# Side-chain edits in a minibinder against a UPF0033 domain protein

The starting design was a helical minibinder of 87 residues, set against a UPF0033 domain-containing protein from *Saccharolobus caldissimus*.

Target sequence: MIKRNFISINKEFINPYDANINGKNMSSLKIYKELDLTSSSCAGPIGELSSVVDELREDEAVKVILGDEATKKDITLWVKKRGLKLIQESQEGNKYILLIGK

Starting binder sequence: PSRREAIAAAVRRLKALVDEKAKRKGKSSSVLVKFISSSPASFSPEILRAVAKGDAIRAMGNLASKAPPSLRSELSSSFRSIFLADD

Binder helices 3 and 4 faced the target helix bearing Gly44, Gly47, Ser50, Ser51 and Asp54. Binder helix 5 ran from the target loop around Ser41 and Cys42 across to Ile46 and Asp74. Binding was never measured, and every structure and effect described here came from structure prediction. All edits were made in the binder, and each variant was built on and compared with the best design so far, called the reference.

## Arg58Gln/Arg72Glu

Arg58, in helix 4, lay against target Ser50 and formed a salt bridge with Asp54, close to the like charge of target Arg82. Arg72, in helix 5, hydrogen-bonded to the backbone of target Ser39. With both replaced, the modelled interface improved, and this variant became the reference.

Gln58 stayed on Ser50 and hydrogen-bonded to Ser51, while binder Lys53 took over the bridge to Asp54. Glu72 bonded to target Ser41, and binder Ser76 exchanged its own bond there for packing on Cys42. Relief of repulsion from Arg82 may have helped, although the edits were not separated.

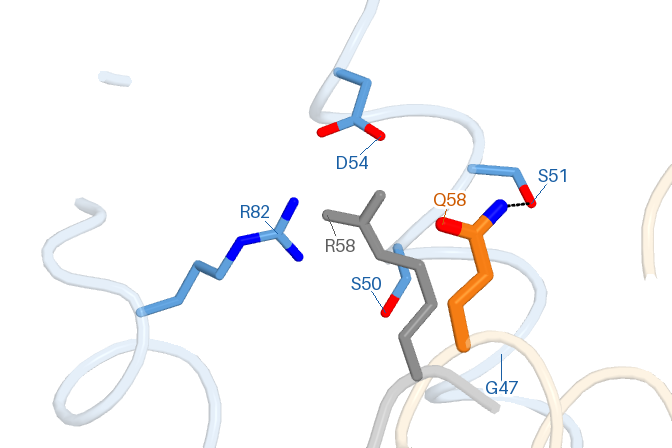
Arg58Gln beside target Ser50, Ser51, Asp54 and Arg82, with the old side chain in gray, the new in orange and target residues in blue. In every panel, a dashed line is a polar contact in that particular model; the text counts only contacts that most of the models share.

## Gln58Thr/Phe79Tyr

Gln58 contacted target Ser50 and Ser51, and Phe79, in helix 5, rested on target Ala43 and Ile46. The variant was expected to be a much weaker binder, and the model could not place it reliably. Threonine is short and branched, and tyrosine brings a hydroxyl to a nonpolar patch, so either could have been responsible.

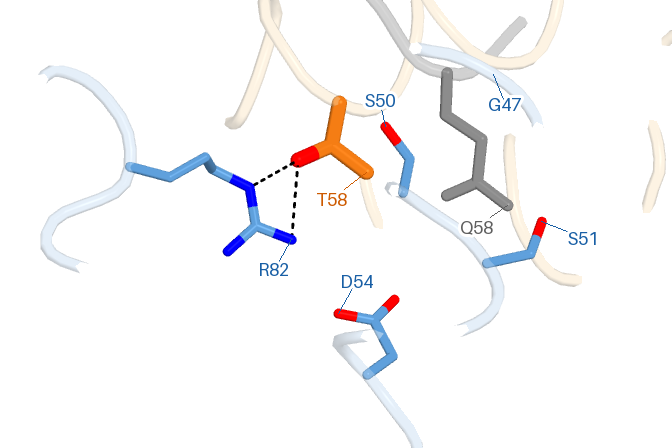
Gln58Thr near target Ser50, Ser51 and Asp54.

## Ser76Arg

Ser76, in helix 5, sat against target Cys42. With arginine there, the modelled interface deteriorated. Arg76 kept that contact, and added a hydrogen bond to target Thr71 and a salt bridge with Asp74. These gains did not explain the result, though a long side chain may have been difficult to accommodate beside the target loop.

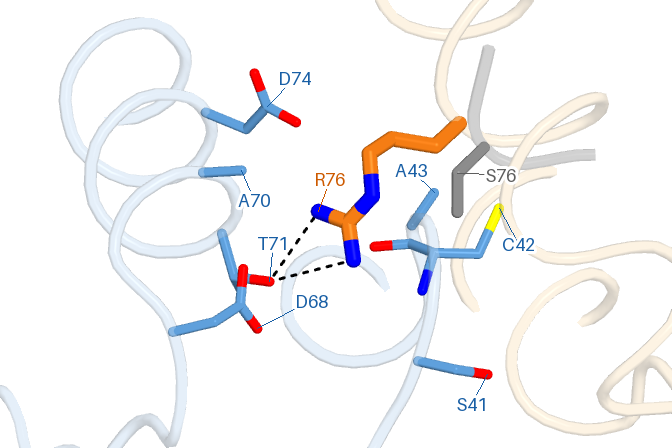
Ser76Arg among target Ser41, Cys42, Thr71 and Asp74.

## Leu84Gln

Leu84, late in helix 5, packed against target Ile46, Asp74 and Trp78. Glutamine was expected to make a far weaker binder, and no dependable binding mode emerged. A polar amide was probably a poor substitute for hydrocarbon between the target's isoleucine and tryptophan.

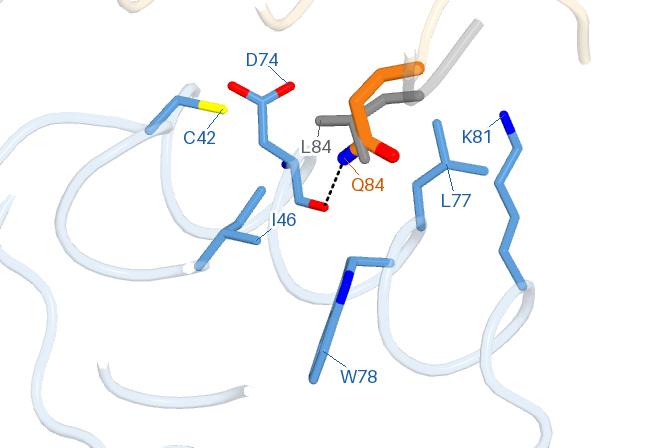
Leu84Gln facing target Ile46, Asp74 and Trp78.

## Gln58Ile/Ser76Arg

These edits replaced the glutamine that bonded to target Ser51 and the serine lying on target Cys42. The modelled interface deteriorated sharply, leaving the binder's position uncertain. Ser76Arg alone had cost less, which suggested a further penalty from isoleucine, whose branched side chain cannot hydrogen-bond.

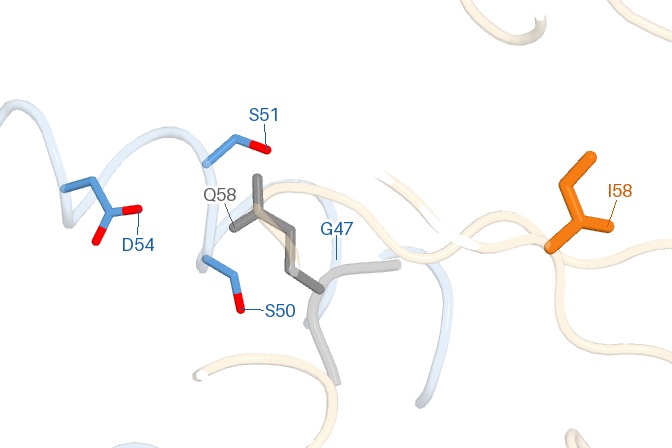
Gln58Ile near target Ser50, Ser51 and Asp54, with the variant laid onto the earlier design's pose.

## Phe83Asp

Phe83, in helix 5, only grazed target Lys81. The aspartate variant was nevertheless expected to bind much more weakly, and it had no well-defined placement. So light a contact could not account for this; the ring may instead have supported the binder's own fold.

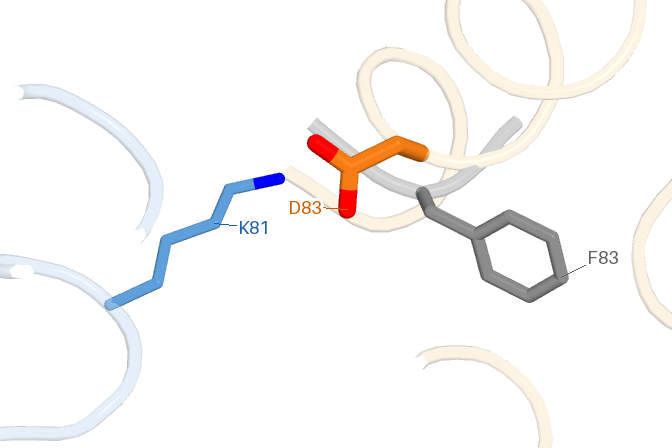
Phe83Asp next to target Lys81.

## Val11Leu/Glu72Arg

Val11, in helix 1, had no lasting contact with the target, whereas Glu72 hydrogen-bonded to target Ser41. The pair was expected to give a weaker binder. Leu11 remained outside the interface, and the restored Arg72 merely brushed target Ser39. Loss of the Ser41 bond was the likelier cause, though an internal effect of Leu11 could not be excluded.

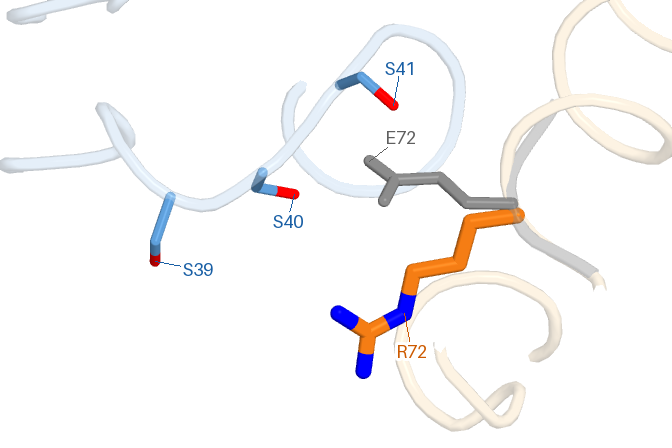
Glu72Arg beside target Ser39, Ser40 and Ser41.

## Phe79Leu/Leu84Ile

Phe79 covered target Ala43 and Ile46, and Leu84 met Ile46, Asp74 and Trp78. Although both replacements were hydrophobic, the modelled interface deteriorated severely and no reliable complex was obtained. Shape therefore seemed to matter: leucine is smaller than phenylalanine, and isoleucine branches closer to the backbone than leucine does.

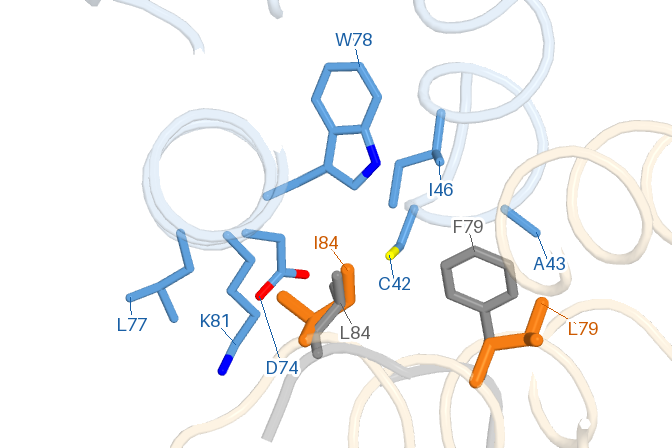
Phe79Leu and Leu84Ile against target Ala43, Ile46, Asp74 and Trp78.

## Asn62His/Phe79Met

Asn62, in helix 4, lay over target Gly47, and Phe79 over Ala43 and Ile46. A weaker binder was predicted. His62 made only glancing contact with target Gly47, Ser50 and Ser51, while Met79 retained Ala43 but lost Ile46. Looser packing at either position could have explained the decline.

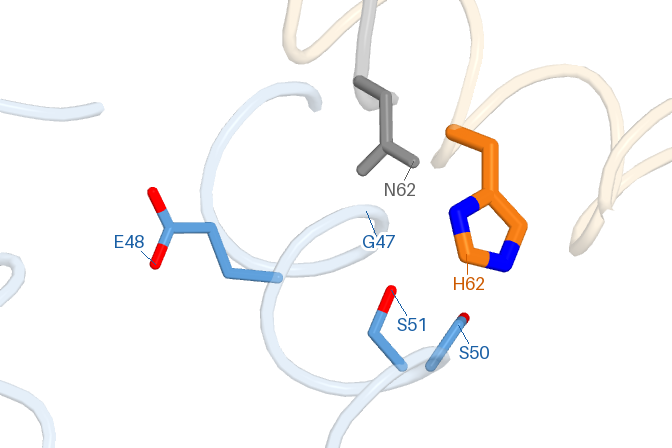
Asn62His near target Gly47, Ser50 and Ser51.

## Lys53Tyr/Leu84Val

Lys53, in helix 3, supplied the salt bridge to target Asp54, and Leu84 packed on the Ile46 and Trp78 patch. The variant was expected to be a much weaker binder, with no trustworthy docking geometry. Tyrosine lacks the positive charge and valine has less reach, so both contacts were plausibly compromised.

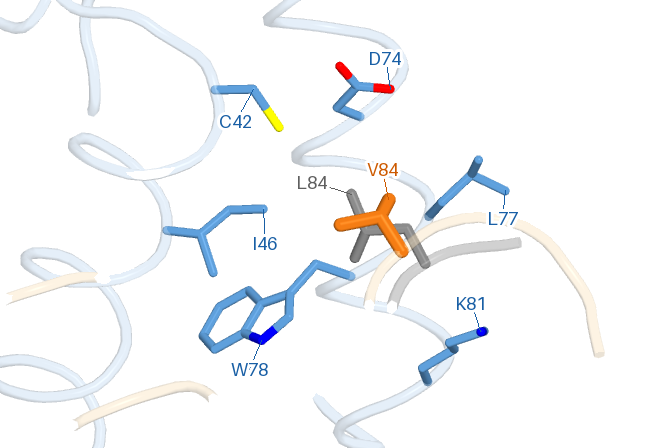
Leu84Val facing target Ile46, Asp74 and Trp78.

## Glu72Ser/Leu84Met

Glu72 bonded to target Ser41, while Leu84 touched target Ile46, Asp74 and Trp78. Here the modelled interface deteriorated greatly. Ser72 scarcely reached Ser41, and Met84 kept Ile46 and Asp74 but lost Trp78. Helix 5 thus appeared to loosen at both ends, although the share of each edit was unknown.

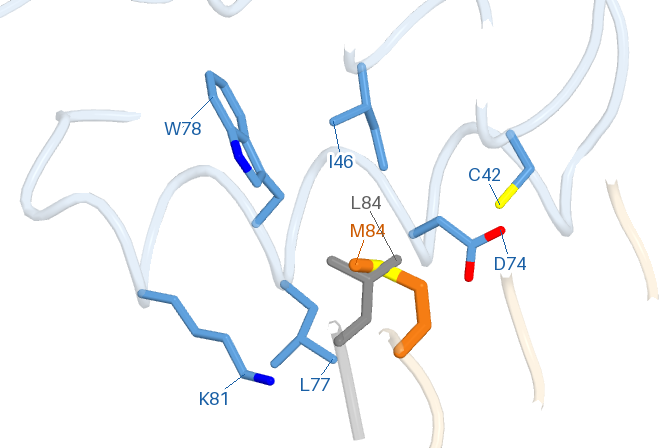
Leu84Met beside target Ile46, Asp74 and Trp78.

## Gln58His

Gln58 rested on target Ser50 and hydrogen-bonded to Ser51. The histidine variant was expected to be a stronger binder and became the reference. His58 packed on Ser50 without the Ser51 bond, and binder Ser76 regained a hydrogen bond to target Ser41. A flat, largely neutral ring may have suited this surface of small residues, but the contacts offered only a partial explanation.

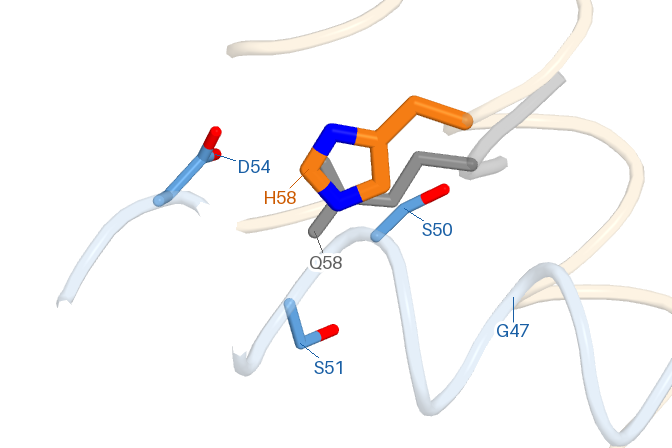
Gln58His near target Ser50, Ser51 and Asp54.

## Arg49Glu/Ser76Phe

Arg49, in helix 3, made no persistent target contact. Ser76 now packed on target Cys42 and hydrogen-bonded to Ser41 and to the backbone of Ser41 and Ala43. Predicted binding was far weaker, and the binder found no clear position. Phenylalanine could make none of those side-chain bonds and probably crowded the loop, though the charge reversal at 49 may also have contributed.

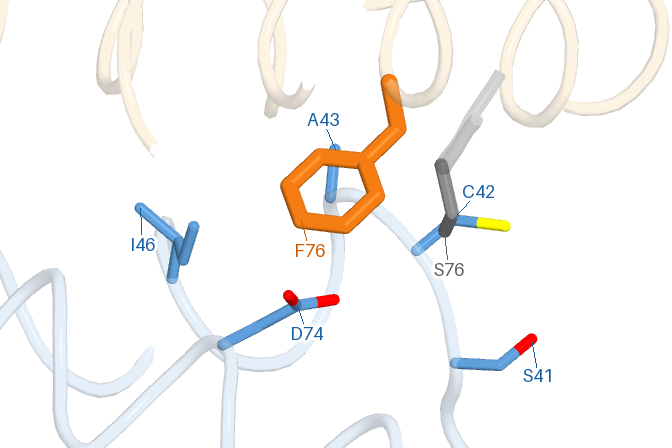
Ser76Phe beside target Ser41, Cys42 and Ala43.

## His58Gln/Leu84Tyr

His58 lay on target Ser50, and Leu84 on Ile46, Asp74 and Trp78. The modelled interface deteriorated drastically, with no secure placement of the binder. Glutamine at 58 had already supported a complex, so most of the loss probably came from Tyr84, perhaps too bulky for the site.

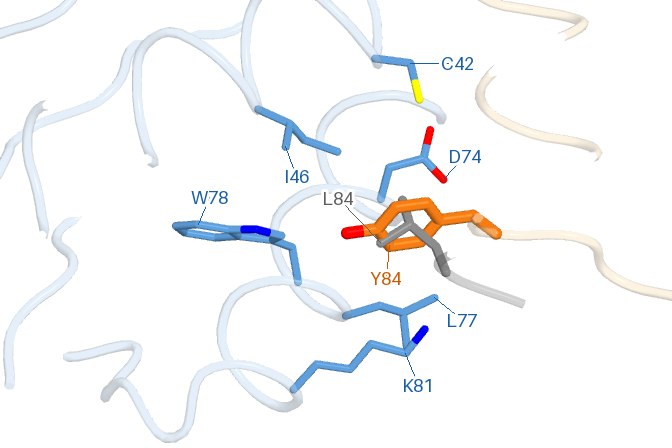
Leu84Tyr facing target Ile46, Asp74 and Trp78.

## Asn62Leu/Ser65Gly

In helix 4, Asn62 packed on target Gly47 and hydrogen-bonded to Ser51, while Ser65 lay against target Gly44. The modelled interface improved, and both edits were carried forward into the reference.

Leu62 covered Gly47, and Gly65 only skimmed Gly44. Binder His58 gained packing on target Ser51 and a bond to its backbone, while binder Ser76 lost its bond to Ser41. Glycines leave a helix face exposed, so a nonpolar cover and a smaller neighbour may together have let the helices settle more closely.

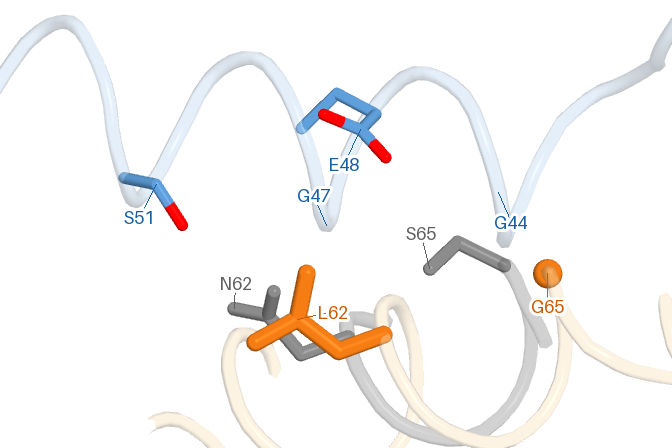
Asn62Leu and Ser65Gly opposite target Gly44, Gly47 and Ser51.

## Ser76Arg

In the updated reference, Ser76 still packed on target Cys42. This time, arginine was expected to give a much weaker binder. Arg76 kept Cys42, and binder Glu72 packed on target Ser41 but lost its bond to that residue's backbone. Binder Lys53 also lost target Asp54, and binder Arg80 lost Cys42. Such scattered changes suggested that the larger side chain had shifted the whole binder.

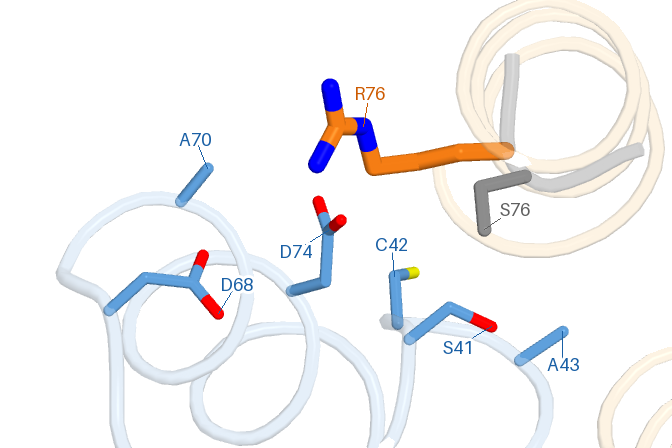
Ser76Arg among target Ser41, Cys42, Ala43 and Asp74.

## Leu71Gln/Ser76Arg

Leu71, in helix 5, had no steady partner on the target, and Ser76 lay on target Cys42. The modelled interface deteriorated heavily. Gln71 stayed out of contact, Arg76 added links to target Thr71 and Asp74, and binder Leu84 picked up target Leu77. However, binder Lys53, Glu72 and Arg80 suffered the same losses as with Ser76Arg alone, so the arginine probably sufficed to explain the outcome.

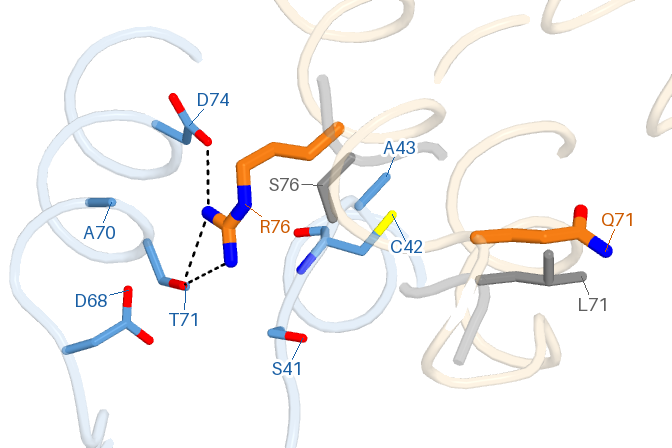
Leu71Gln/Ser76Arg with target Cys42, Thr71 and Asp74.

## Ile57Val/Ala67Val

Ile57, in helix 4, lightly touched target Ile46 and Trp78, and Ala67 sat in a loop without regular target contact. The variant was expected to be a weaker binder. Both valines behaved much like the residues they replaced, while binder Phe79 gained target Cys42 and binder Arg80 lost it. These small changes left the cause unclear.

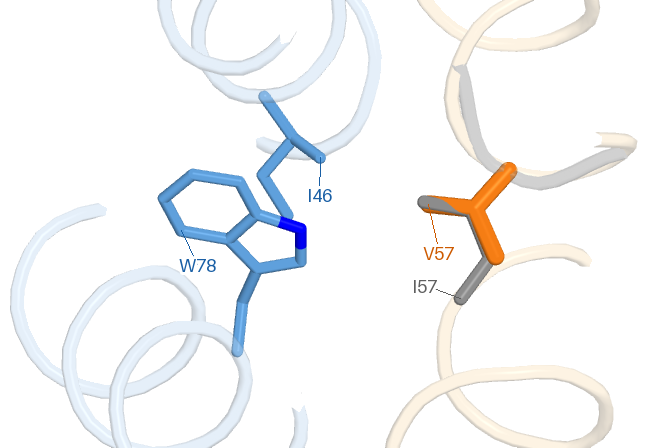
Ile57Val near target Ile46 and Trp78.

## Lys21Glu/Ser73Ala

Neither Lys21, in helix 1, nor Ser73, in helix 5, consistently touched the target. The modelled interface was essentially unchanged, and the reference was retained. The new residues also stayed out of contact, which probably explained the tolerance.

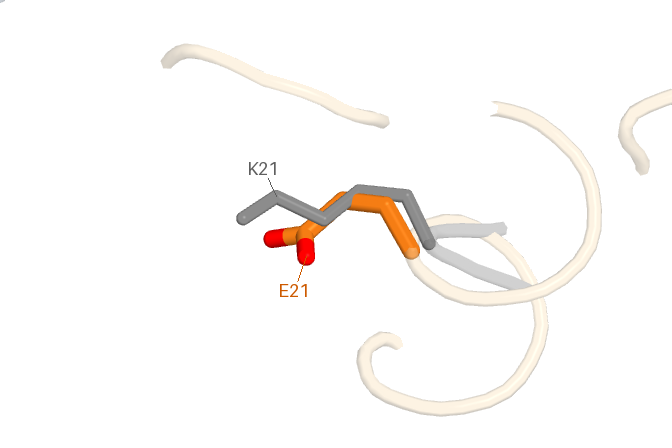
Lys21Glu, with no target residue close enough to be drawn.

## The final design

The best design overall was the Asn62Leu/Ser65Gly variant, which differed from the start by Arg58His/Asn62Leu/Ser65Gly/Arg72Glu. Its interface was modelled with confidence, and it was expected to be a much stronger binder than the starting design.

Final binder sequence: PSRREAIAAAVRRLKALVDEKAKRKGKSSSVLVKFISSSPASFSPEILRAVAKGDAIHAMGLLAGKAPPSLESELSSSFRSIFLADD

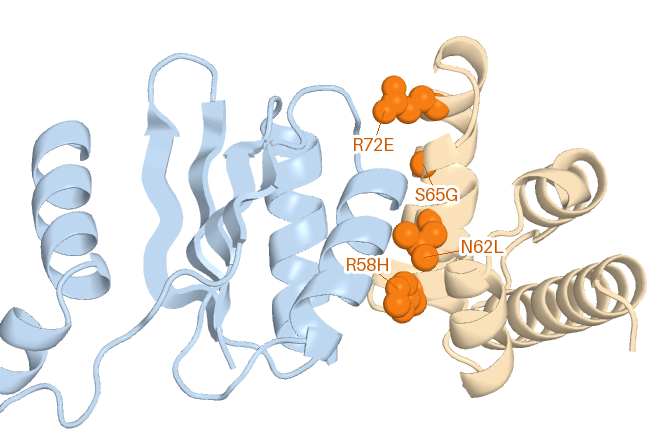
The final complex, with the target in pale blue, the binder in pale orange and side chains that differ from the start as orange spheres.

## What the target wants from a binder

The predictions favored a closely fitted hydrophobic centre, with binder Phe79 on target Ala43 and Ile46, and binder Leu84 on Ile46, Asp74 and Trp78. Every variant altering either fared worse, although only Leu84Gln did so in isolation. Along the target's glycine- and serine-rich helix, they favored histidine at binder position 58 against Ser50 and Ser51, and leucine at 62 over Gly47, paired with glycine at 65. At the target loop, the preferred binder residues were Glu72, accepting hydrogen bonds from Ser41, and a small Ser76 against Cys42.

Polar contacts completed the modelled interface: binder Lys53 with target Asp54, binder Arg80 with target Asp74, binder Asp86 with target Lys81, and binder Glu46 with target Ser51. Of these positions only 53 was edited, and never alone.

The predictions argued against bulk at binder position 76, even when it brought a new salt bridge, against polar or reshaped side chains at 84, and against aspartate in place of Phe83. More tentatively, they disfavored threonine or isoleucine at 58 and arginine at 58 or 72.